Designing a minibinder against a Fulvivirga helix-turn-helix domain

The chemical problem at this site is to cover a mostly nonpolar, largely helical surface while accommodating the charged and hydrogen-bonding groups around it. The target is the helix-turn-helix type 11 domain-containing protein from Fulvivirga, and the sequence used may be one domain of it. All structures and outcomes here are computed, and none has been measured.

Target sequence: MKFEQYLKNIERLDQLIRLKNTGCPDSLASRLHLSRSTLYRYLDLMKSMGAPITYDLFRESFIYEYPVNFAMGFHEVYCPEEHPFCLEANTF

Starting binder, 79 residues: MSERERIIEILTEIFAMVMEAKENGGSPEELIELYKIVKELRKETAKRNDPYLKFMIEVLMKVIKQVIKEYEEREEENQ

Here is the predicted structure of the unmutated complex.
């Protein structure tokens, strides 16, 4: 497996988890053409990088427990002002 | 070839070596050496503002640790 494909699989998992649309573990593994064990290796790697992944039984989906920002990895959002009033993130 | 492109090629080659070692039962000593090389590349890239390169490095470091852990678990089972 090429490194680019490995990174692409992580990005696909992030997208599906963010949308709460993975399906159960067996369905997700089949959709991605992975074994169940390989799928859990990806999820464990993402957790080790800070992704708060859990499984929602009612949705039948892996989900993030709280919002995270993922764009080619996890990025720290720098805000020089006090955080409660840092509304200038999108100022003109 | 730019320095950035050289680093990406090195990371890609290391990933291929790690995957080959995983399939063929390579030695943990080789994997530990590869991990050290990636840590040095991480130091060099810390001065760059290149989020994607940092992402590639972090993923590769985690993959190498995963493979080392799997090797150690196989050794414990065989003892």
């Amino acid at each position: 497996m090429k490194f680019e494909q490995y990174l692409k699989n992580i990005e696909r998992l992030d997208q599906l988890i963010r949308l709460k649309n993975t399906g159960c573990p067996d369905s997700l593994a089949s959709r991605l053409h992975l074994s169940r064990s390989t799928l859990y290796r990806y999820l464990d790697l993402m957790k080790s990088m800070g992704a708060p992944i859990t499984y929602d039984l009612f949705r039948e989906s892996f989900i993030y427990e709280y919002p995270v920002n993922f764009a080619m990895g996890f990025h720290e959002v720098y805000c020089p002002e006090e955080h409660p009033f840092c509304l200038e993130a999108n100022t003109f | 070839m730019s320095e950035r492109e050289r680093i990406i090629e090195i990371l890609t080659e290391i990933f291929a070596m790690v995957m080959e070692a995983k399939e063929n039962g390579g030695s943990p000593e080789e994997l530990i050496e590869l991990y050290k090389i990636v840590k040095e590349l991480r130091k060099e890239t810390a001065k760059r503002n290149d989020p994607y390169l940092k992402f590639m490095i972090e993923v590769l470091m985690k993959v190498i640790k995963q493979v080392i852990k799997e090797y150690e678990e196989r050794e414990e089972e065989n003892q």

On the target, Phe3, Tyr6, Leu7, Ile10, Leu45 and Met49 present greasy surface from helices, and Phe70 and Met72 add more from loop regions. Its polar groups include Lys2, Glu11, Arg41, Asp44 and Ser48. The starting binder meets this surface with helices 1 and 3. Each design makes replacements in the incumbent, the best binder so far, and is compared with it.

Design 1. The replacements are Phe15 to Met, Met56 to Ile and Lys62 to Met. Phe15, on helix 1, lies against the target's Lys2, Phe3 and Tyr6. On helix 3, Met56 contacts target Phe3 and Leu7, and Lys62 contacts target Leu45, Ser48 and Met49. The design underperforms by a wide margin in silico, and no reliable binding arrangement emerges. The new side chains are all nonpolar, which suggests that hydrophobicity is not enough without the appropriate shape.

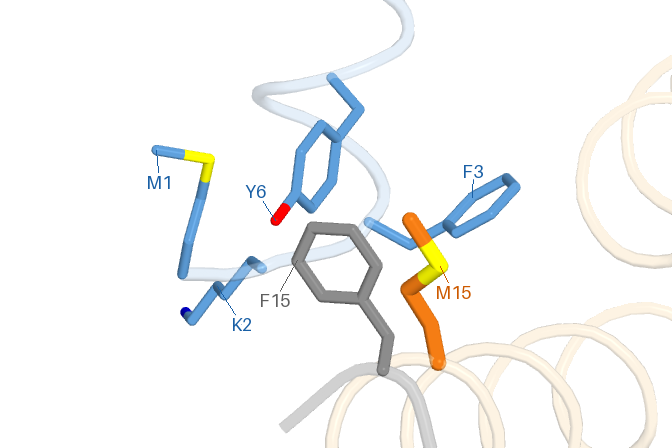
Phe15 to Met beside target Met1, Lys2, Phe3 and Tyr6, with the old side chain gray, the new one orange and target residues blue. Each close-up shows one of several predicted models, with close polar atoms joined by dashes; a bond that most other predictions lack is treated as absent in the text.

Design 2. Helix 3 receives Phe55 to Met, Glu58 to Asp and Leu60 to Lys. Phe55 sits among the target's Leu7, Met49, Phe70 and Met72, while Glu58 grazes target Met49 and Leu60 grazes target Phe3. The set is predicted to be strongly deleterious, leaving the binder's position uncertain. Losing a ring from a nonpolar cluster is a plausible cause, as is putting a charge where leucine was.

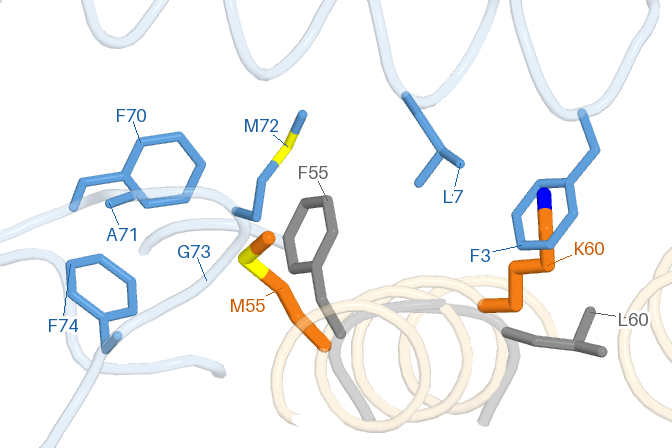
Phe55 to Met and Leu60 to Lys, overlaid on the earlier pose, with target Phe3, Leu7 and Phe70 through Phe74.

Design 3. Phe15 to Ala is combined with Tyr52 to Phe and Glu58 to Phe. Phe15 covers the target's Lys2, Phe3 and Tyr6, whereas Tyr52 and Glu58, on helix 3, only brush target Leu7 and Met49 respectively. These replacements are expected to hurt badly, and no convincing complex forms. Alanine probably leaves bare the surface that the ring covered, though the other replacements may share the blame.

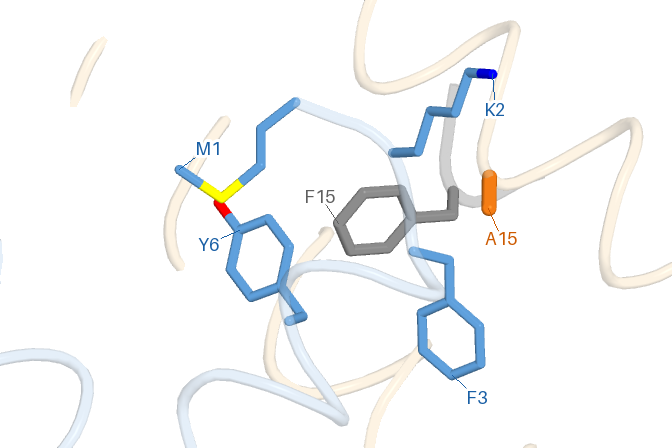
Phe15 to Ala, with target Met1, Lys2, Phe3 and Tyr6.

Design 4. Gln66 to Val and Glu70 to Trp alter the far end of helix 3. Gln66 hydrogen-bonds to the backbone of the target's Arg41, and Glu70 forms a salt bridge with its side chain. The design falls far short of the incumbent in silico, with no settled binding mode. Valine cannot make that hydrogen bond and tryptophan has no negative charge, so the likely cost is the loss of polar anchoring.

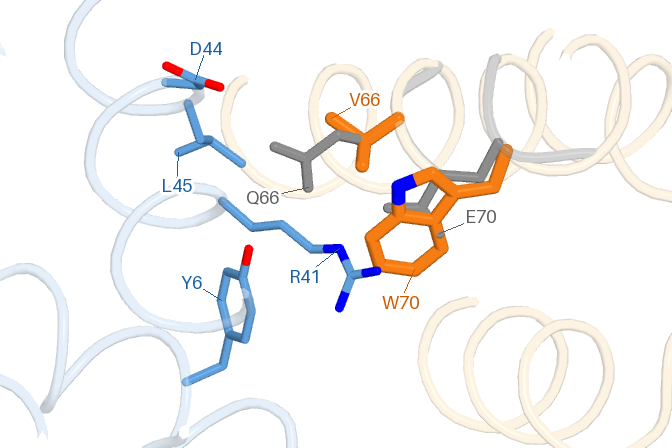
Gln66 to Val and Glu70 to Trp, overlaid on the earlier pose, with target Tyr6, Arg41, Asp44 and Leu45.

Design 5. This design carries Leu11 to Trp on helix 1, and Pro51 to Trp and Lys62 to Val on helix 3. Leu11 just reaches the target's Phe3, Pro51 just reaches its Met72 and His75, and Lys62 rests on its Leu45, Ser48 and Met49. The predicted effect is severely deleterious, and the binder cannot be placed with confidence. The bulky indoles may crowd the interface or the binder's own fold, and valine is poorly suited to helices.

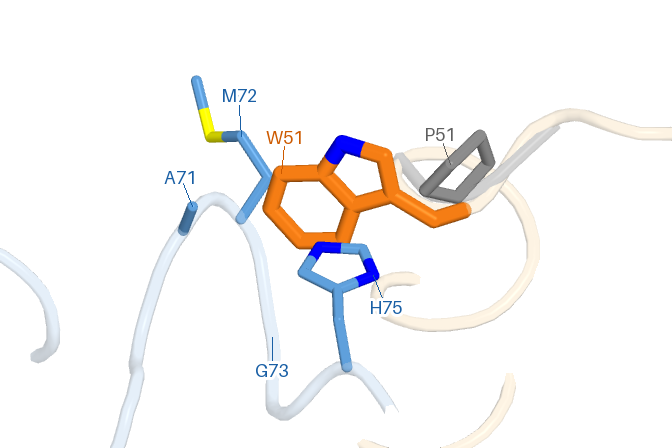
Pro51 to Trp, overlaid on the earlier pose, with target Ala71, Met72, Gly73 and His75.

Design 6. The only replacement is Phe55 to Trp, at the position surrounded by the target's Leu7, Met49, Phe70 and Met72. It outperforms the starting binder in silico and becomes the incumbent. Trp55 keeps target Leu7, Met49 and Phe70 and reaches Ile10, while Met72 drops out of contact in this model. The larger ring probably fills this nonpolar region more completely.

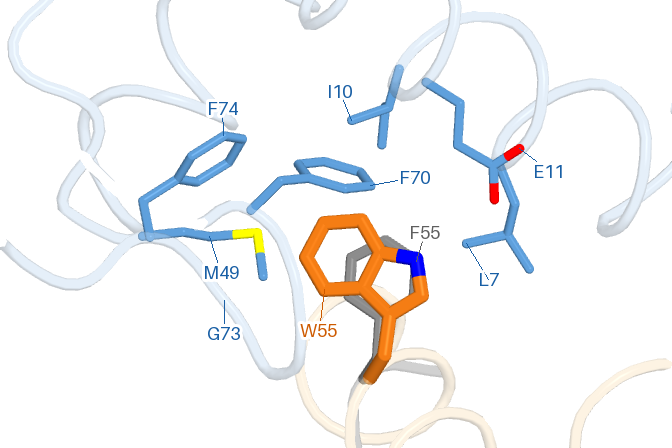
Phe55 to Trp, with target Leu7, Ile10, Glu11, Met49, Phe70, Gly73 and Phe74.

Design 7. Lys62 to Phe is made alone. In the incumbent, the lysine lies along the target's Leu45, Ser48 and Met49 and hydrogen-bonds to the Ser48 backbone. The replacement is expected to hurt greatly, and the prediction yields no dependable complex. The ring cannot supply that hydrogen bond and may fit poorly among its present neighbors, but no contacts are available to check either idea.

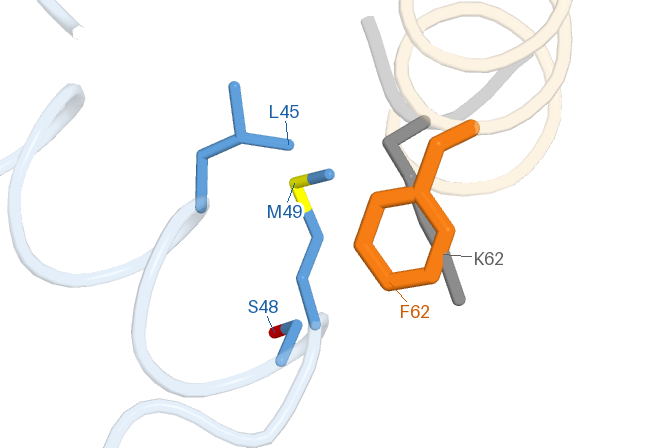
Lys62 to Phe, with target Leu45, Ser48 and Met49.

Design 8. Helix 1 receives Thr12 to Asn and Lys22 to His. Thr12 skims the target's Phe3, and Lys22 sits near the like charge of target Arg41. The pair is predicted to be deleterious. Asn12 lightly touches target Phe3 and Glu4, and His22 lightly touches Arg41. The binder's Val59 loses target Ile10 and gains Phe3, while its Glu70 now also packs against Arg41. That shift in packing may outweigh any relief of charge repulsion.

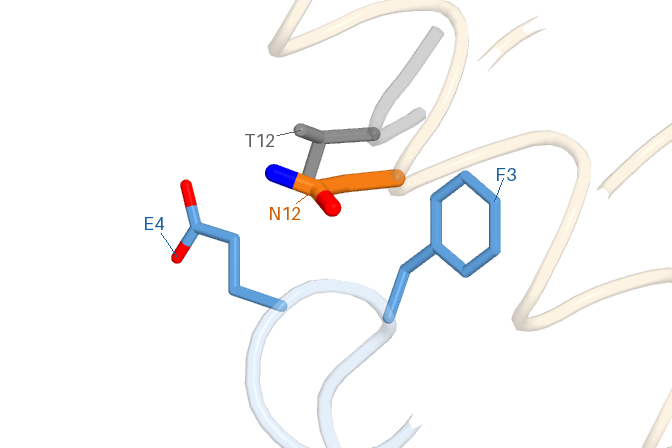
Thr12 to Asn, with target Phe3 and Glu4.

Design 9. Thr12 to Val swaps a hydroxyl for a methyl on a side chain in only slight contact with the target's Phe3. The design underperforms in silico. Val12 does pack against Phe3, so the contacts do not explain the loss. An added nonpolar contact does not guarantee a better prediction.

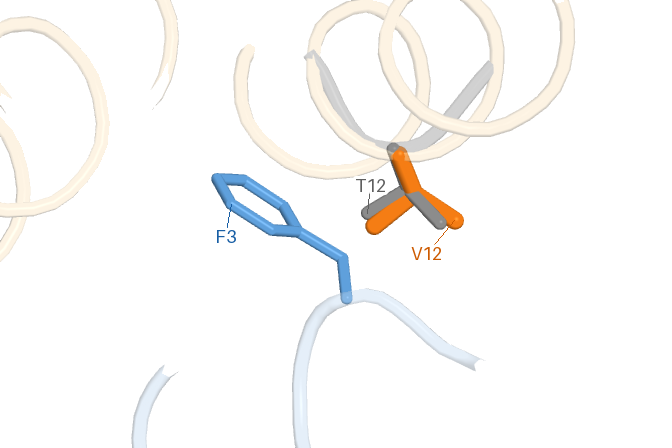
Thr12 to Val beside target Phe3, with the old binder overlaid on the new pose.

Design 10. The replacements are Asn49 to Arg, Lys62 to Phe and Val63 to Thr. The binder's Asn49 is in a loop and has no consistent target contact. Lys62 lies on target Leu45, Ser48 and Met49, bonding to the Ser48 backbone, and Val63 touches target Tyr6 and Leu45. The design outperforms by a wide margin in silico and takes over as the incumbent. Arg49 stays clear of the target, Phe62 rests on target Ser48 and Met49, and Thr63 both packs against and hydrogen-bonds to target Tyr6. The binder's Tyr52 also gains contact with target Glu11. Threonine keeps valine's shape while offering the tyrosine a polar partner, an attractive explanation that no design isolates. Since Phe62 alone fared badly in design 7, one or both of its companions evidently matter.

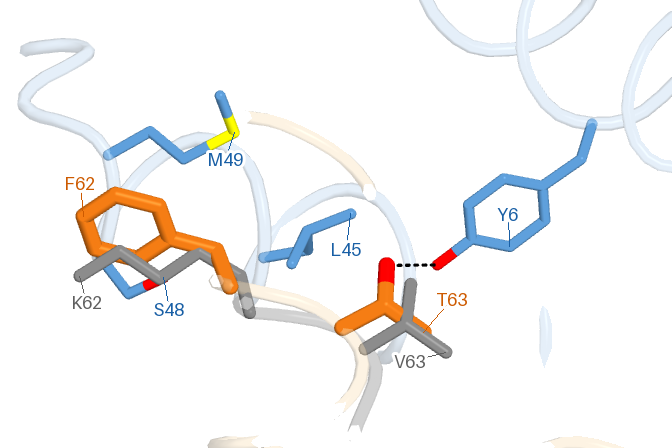
Lys62 to Phe and Val63 to Thr, with target Tyr6, Leu45, Ser48 and Met49.

Design 11. Phe15 to Pro is paired with Tyr52 to Phe. Phe15 still covers the target's Lys2, Phe3 and Tyr6, and Tyr52 now packs against and hydrogen-bonds to target Glu11. A large loss is predicted, with no trustworthy placement of the binder. Proline removes the aromatic ring and probably distorts helix 1, while Phe52 lacks the hydroxyl for that hydrogen bond.

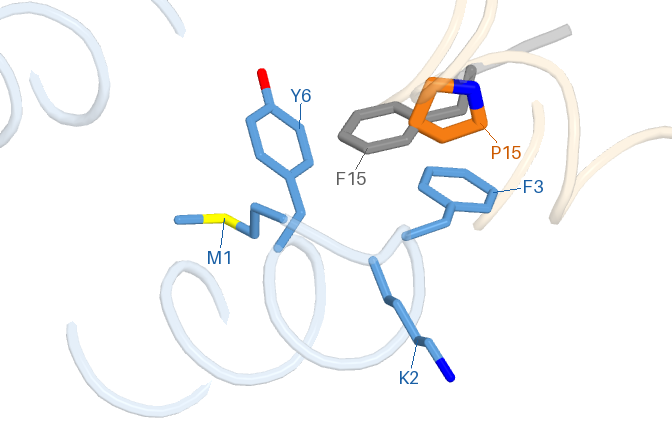
Phe15 to Pro, overlaid on the earlier pose, with target Met1, Lys2, Phe3 and Tyr6.

Design 12. Phe15 to Met comes with Met56 to Leu and Gln66 to Arg. Phe15 and Met56 both touch the target's Phe3, with Phe15 also on its Lys2 and Tyr6 and Met56 on its Leu7. Gln66 bonds to the backbone of target Arg41. The combination is predicted to be highly deleterious, and the binding mode is unresolved. As in design 1, the packing around target Phe3 is probably disturbed, and Arg66 may also be repelled by Arg41.

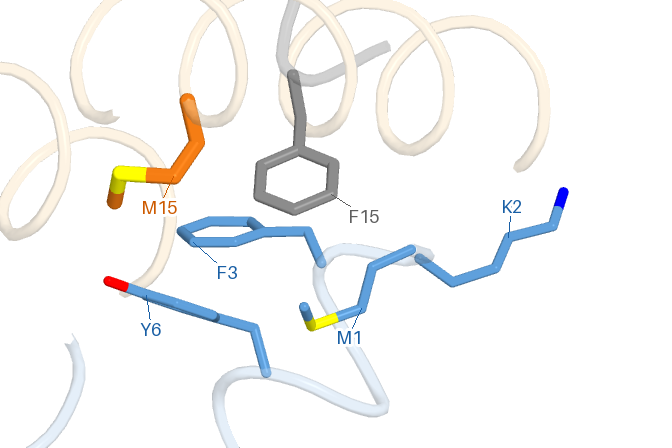
Phe15 to Met, with target Met1, Lys2, Phe3 and Tyr6.

Design 13. This design has Phe15 to Ile, Val59 to Tyr and Glu70 to Asp. Phe15 lies on the target's Lys2, Phe3 and Tyr6. Val59, midway along helix 3, nestles among target Tyr6, Leu7, Ile10 and Met49, and Glu70 pairs with target Arg41. The design badly underperforms in silico and finds no well-defined position. Tyrosine may be too large for valine's space, isoleucine lacks a flat ring, and aspartate has less reach toward the arginine. Any of these could contribute.

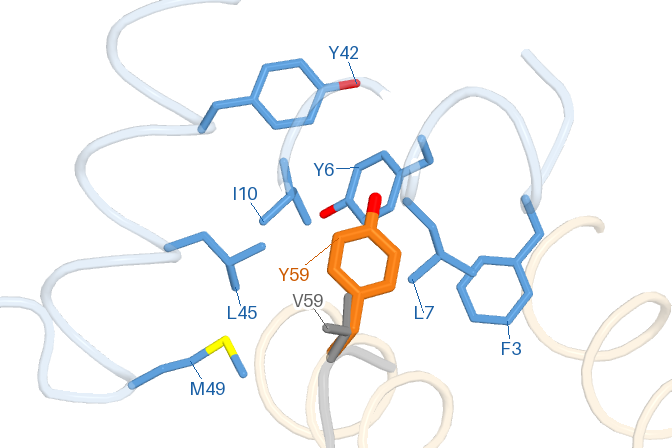
Val59 to Tyr, overlaid on the earlier pose, with target Phe3, Tyr6, Leu7, Ile10, Tyr42, Leu45 and Met49.

Design 14. Helix 3 receives Phe62 to Arg, Gln66 to Ala and Val67 to Asn. Phe62 contacts the target's Ser48 and Met49, Gln66 bonds to its Arg41 backbone, and Val67 has no persistent target contact. The set is expected to hurt substantially. Arg62 touches target Met49 and hydrogen-bonds to the Ser48 backbone, but Ala66 and Asn67 make no lasting contact, and the binder's Lys22 stops packing against target Arg41. A looser hold around Arg41 is a likely contributor.

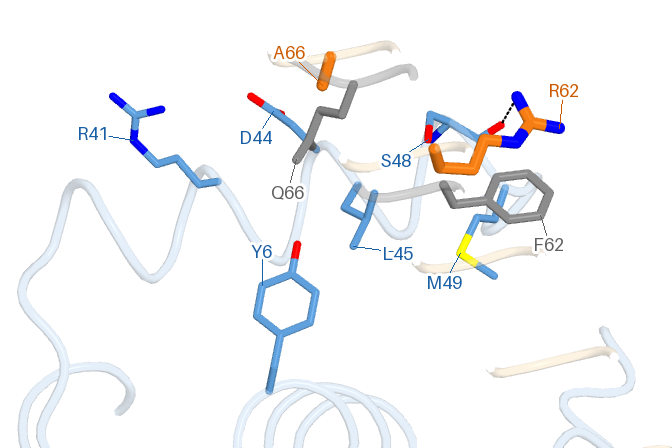
Phe62 to Arg and Gln66 to Ala, with target Tyr6, Arg41, Asp44, Leu45, Ser48 and Met49.

Design 15. The replacements are Lys22 to Arg and Lys39 to Glu. Lys22 packs against the target's Arg41 despite their like charges, and Lys39, on helix 2, is not in regular contact with the target. The pair is predicted to be beneficial and becomes the incumbent. Arg22 makes the same kind of contact as lysine and Glu39 makes none, so the contacts leave the gain unexplained. Arginine's flat guanidinium can stack on another, and Glu39 makes the binder more negative, but both explanations are conjecture.

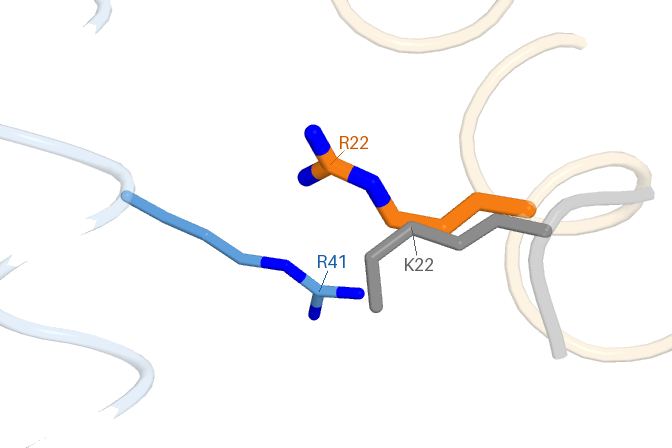
Lys22 to Arg, with target Arg41.

Design 16. Phe62 to Ala removes the ring that rests on the target's Ser48 and Met49. The replacement is predicted to be neutral, and the incumbent stays. Ala62 touches target Leu45 and Met49, and the binder's Gln66 gains contact with Leu45. The ring therefore appears dispensable in this background, perhaps because that new packing compensates.

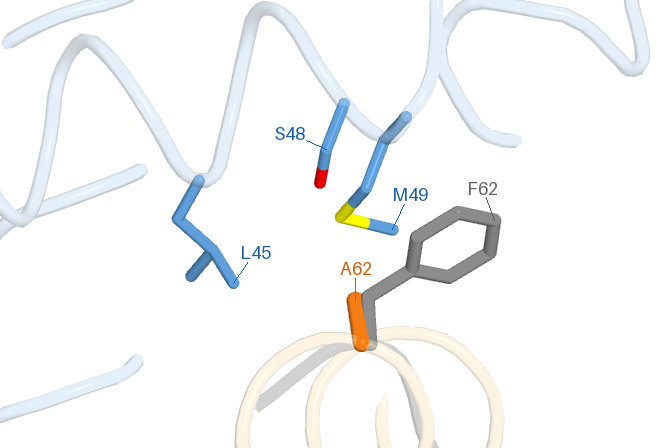
Phe62 to Ala, with target Leu45, Ser48 and Met49.

The best binder overall is design 15, which far outperforms the start in silico and has a confidently predicted interface. It carries Lys22 to Arg, Lys39 to Glu, Asn49 to Arg, Phe55 to Trp, Lys62 to Phe and Val63 to Thr.

Final sequence: MSERERIIEILTEIFAMVMEARENGGSPEELIELYKIVEELRKETAKRRDPYLKWMIEVLMFTIKQVIKEYEEREEENQ

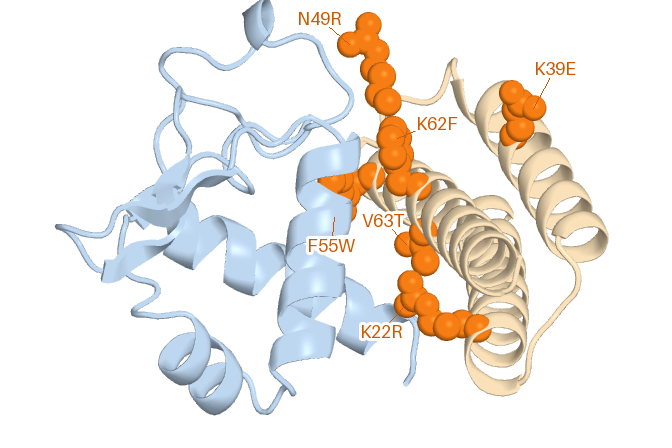
The whole final complex, with the target pale blue, the binder pale orange and side chains that differ from the start as orange spheres.

The predictions favor a closely fitted nonpolar center. Binder position 55 suits a large aromatic, and tryptophan is the only replacement shown to be beneficial by itself. In the final model it contacts target Ile10, Met49, Phe70 and Met72. Beside it, the compact Val59 fits among target Tyr6, Leu7, Ile10 and Met49, while Met56 and Phe15 cover target Phe3. Every design that replaces Phe15 fares far worse in silico, although always with other replacements present.

Around that center, the favored binder supplies matched polar partners: Tyr52 for target Glu11, Thr63 for target Tyr6, and Gln66 and Glu70 for the backbone and charge of target Arg41, with Arg22 alongside. The evidence for these comes from combined replacements. Position 62 depends on context, taking Phe or Ala once Arg49 and Thr63 are present. The predictions argue against stripping the partners of target Arg41, losing the rings at binder positions 15 and 55, adding bulk at position 59, or making position 12 greasier merely to gain a contact.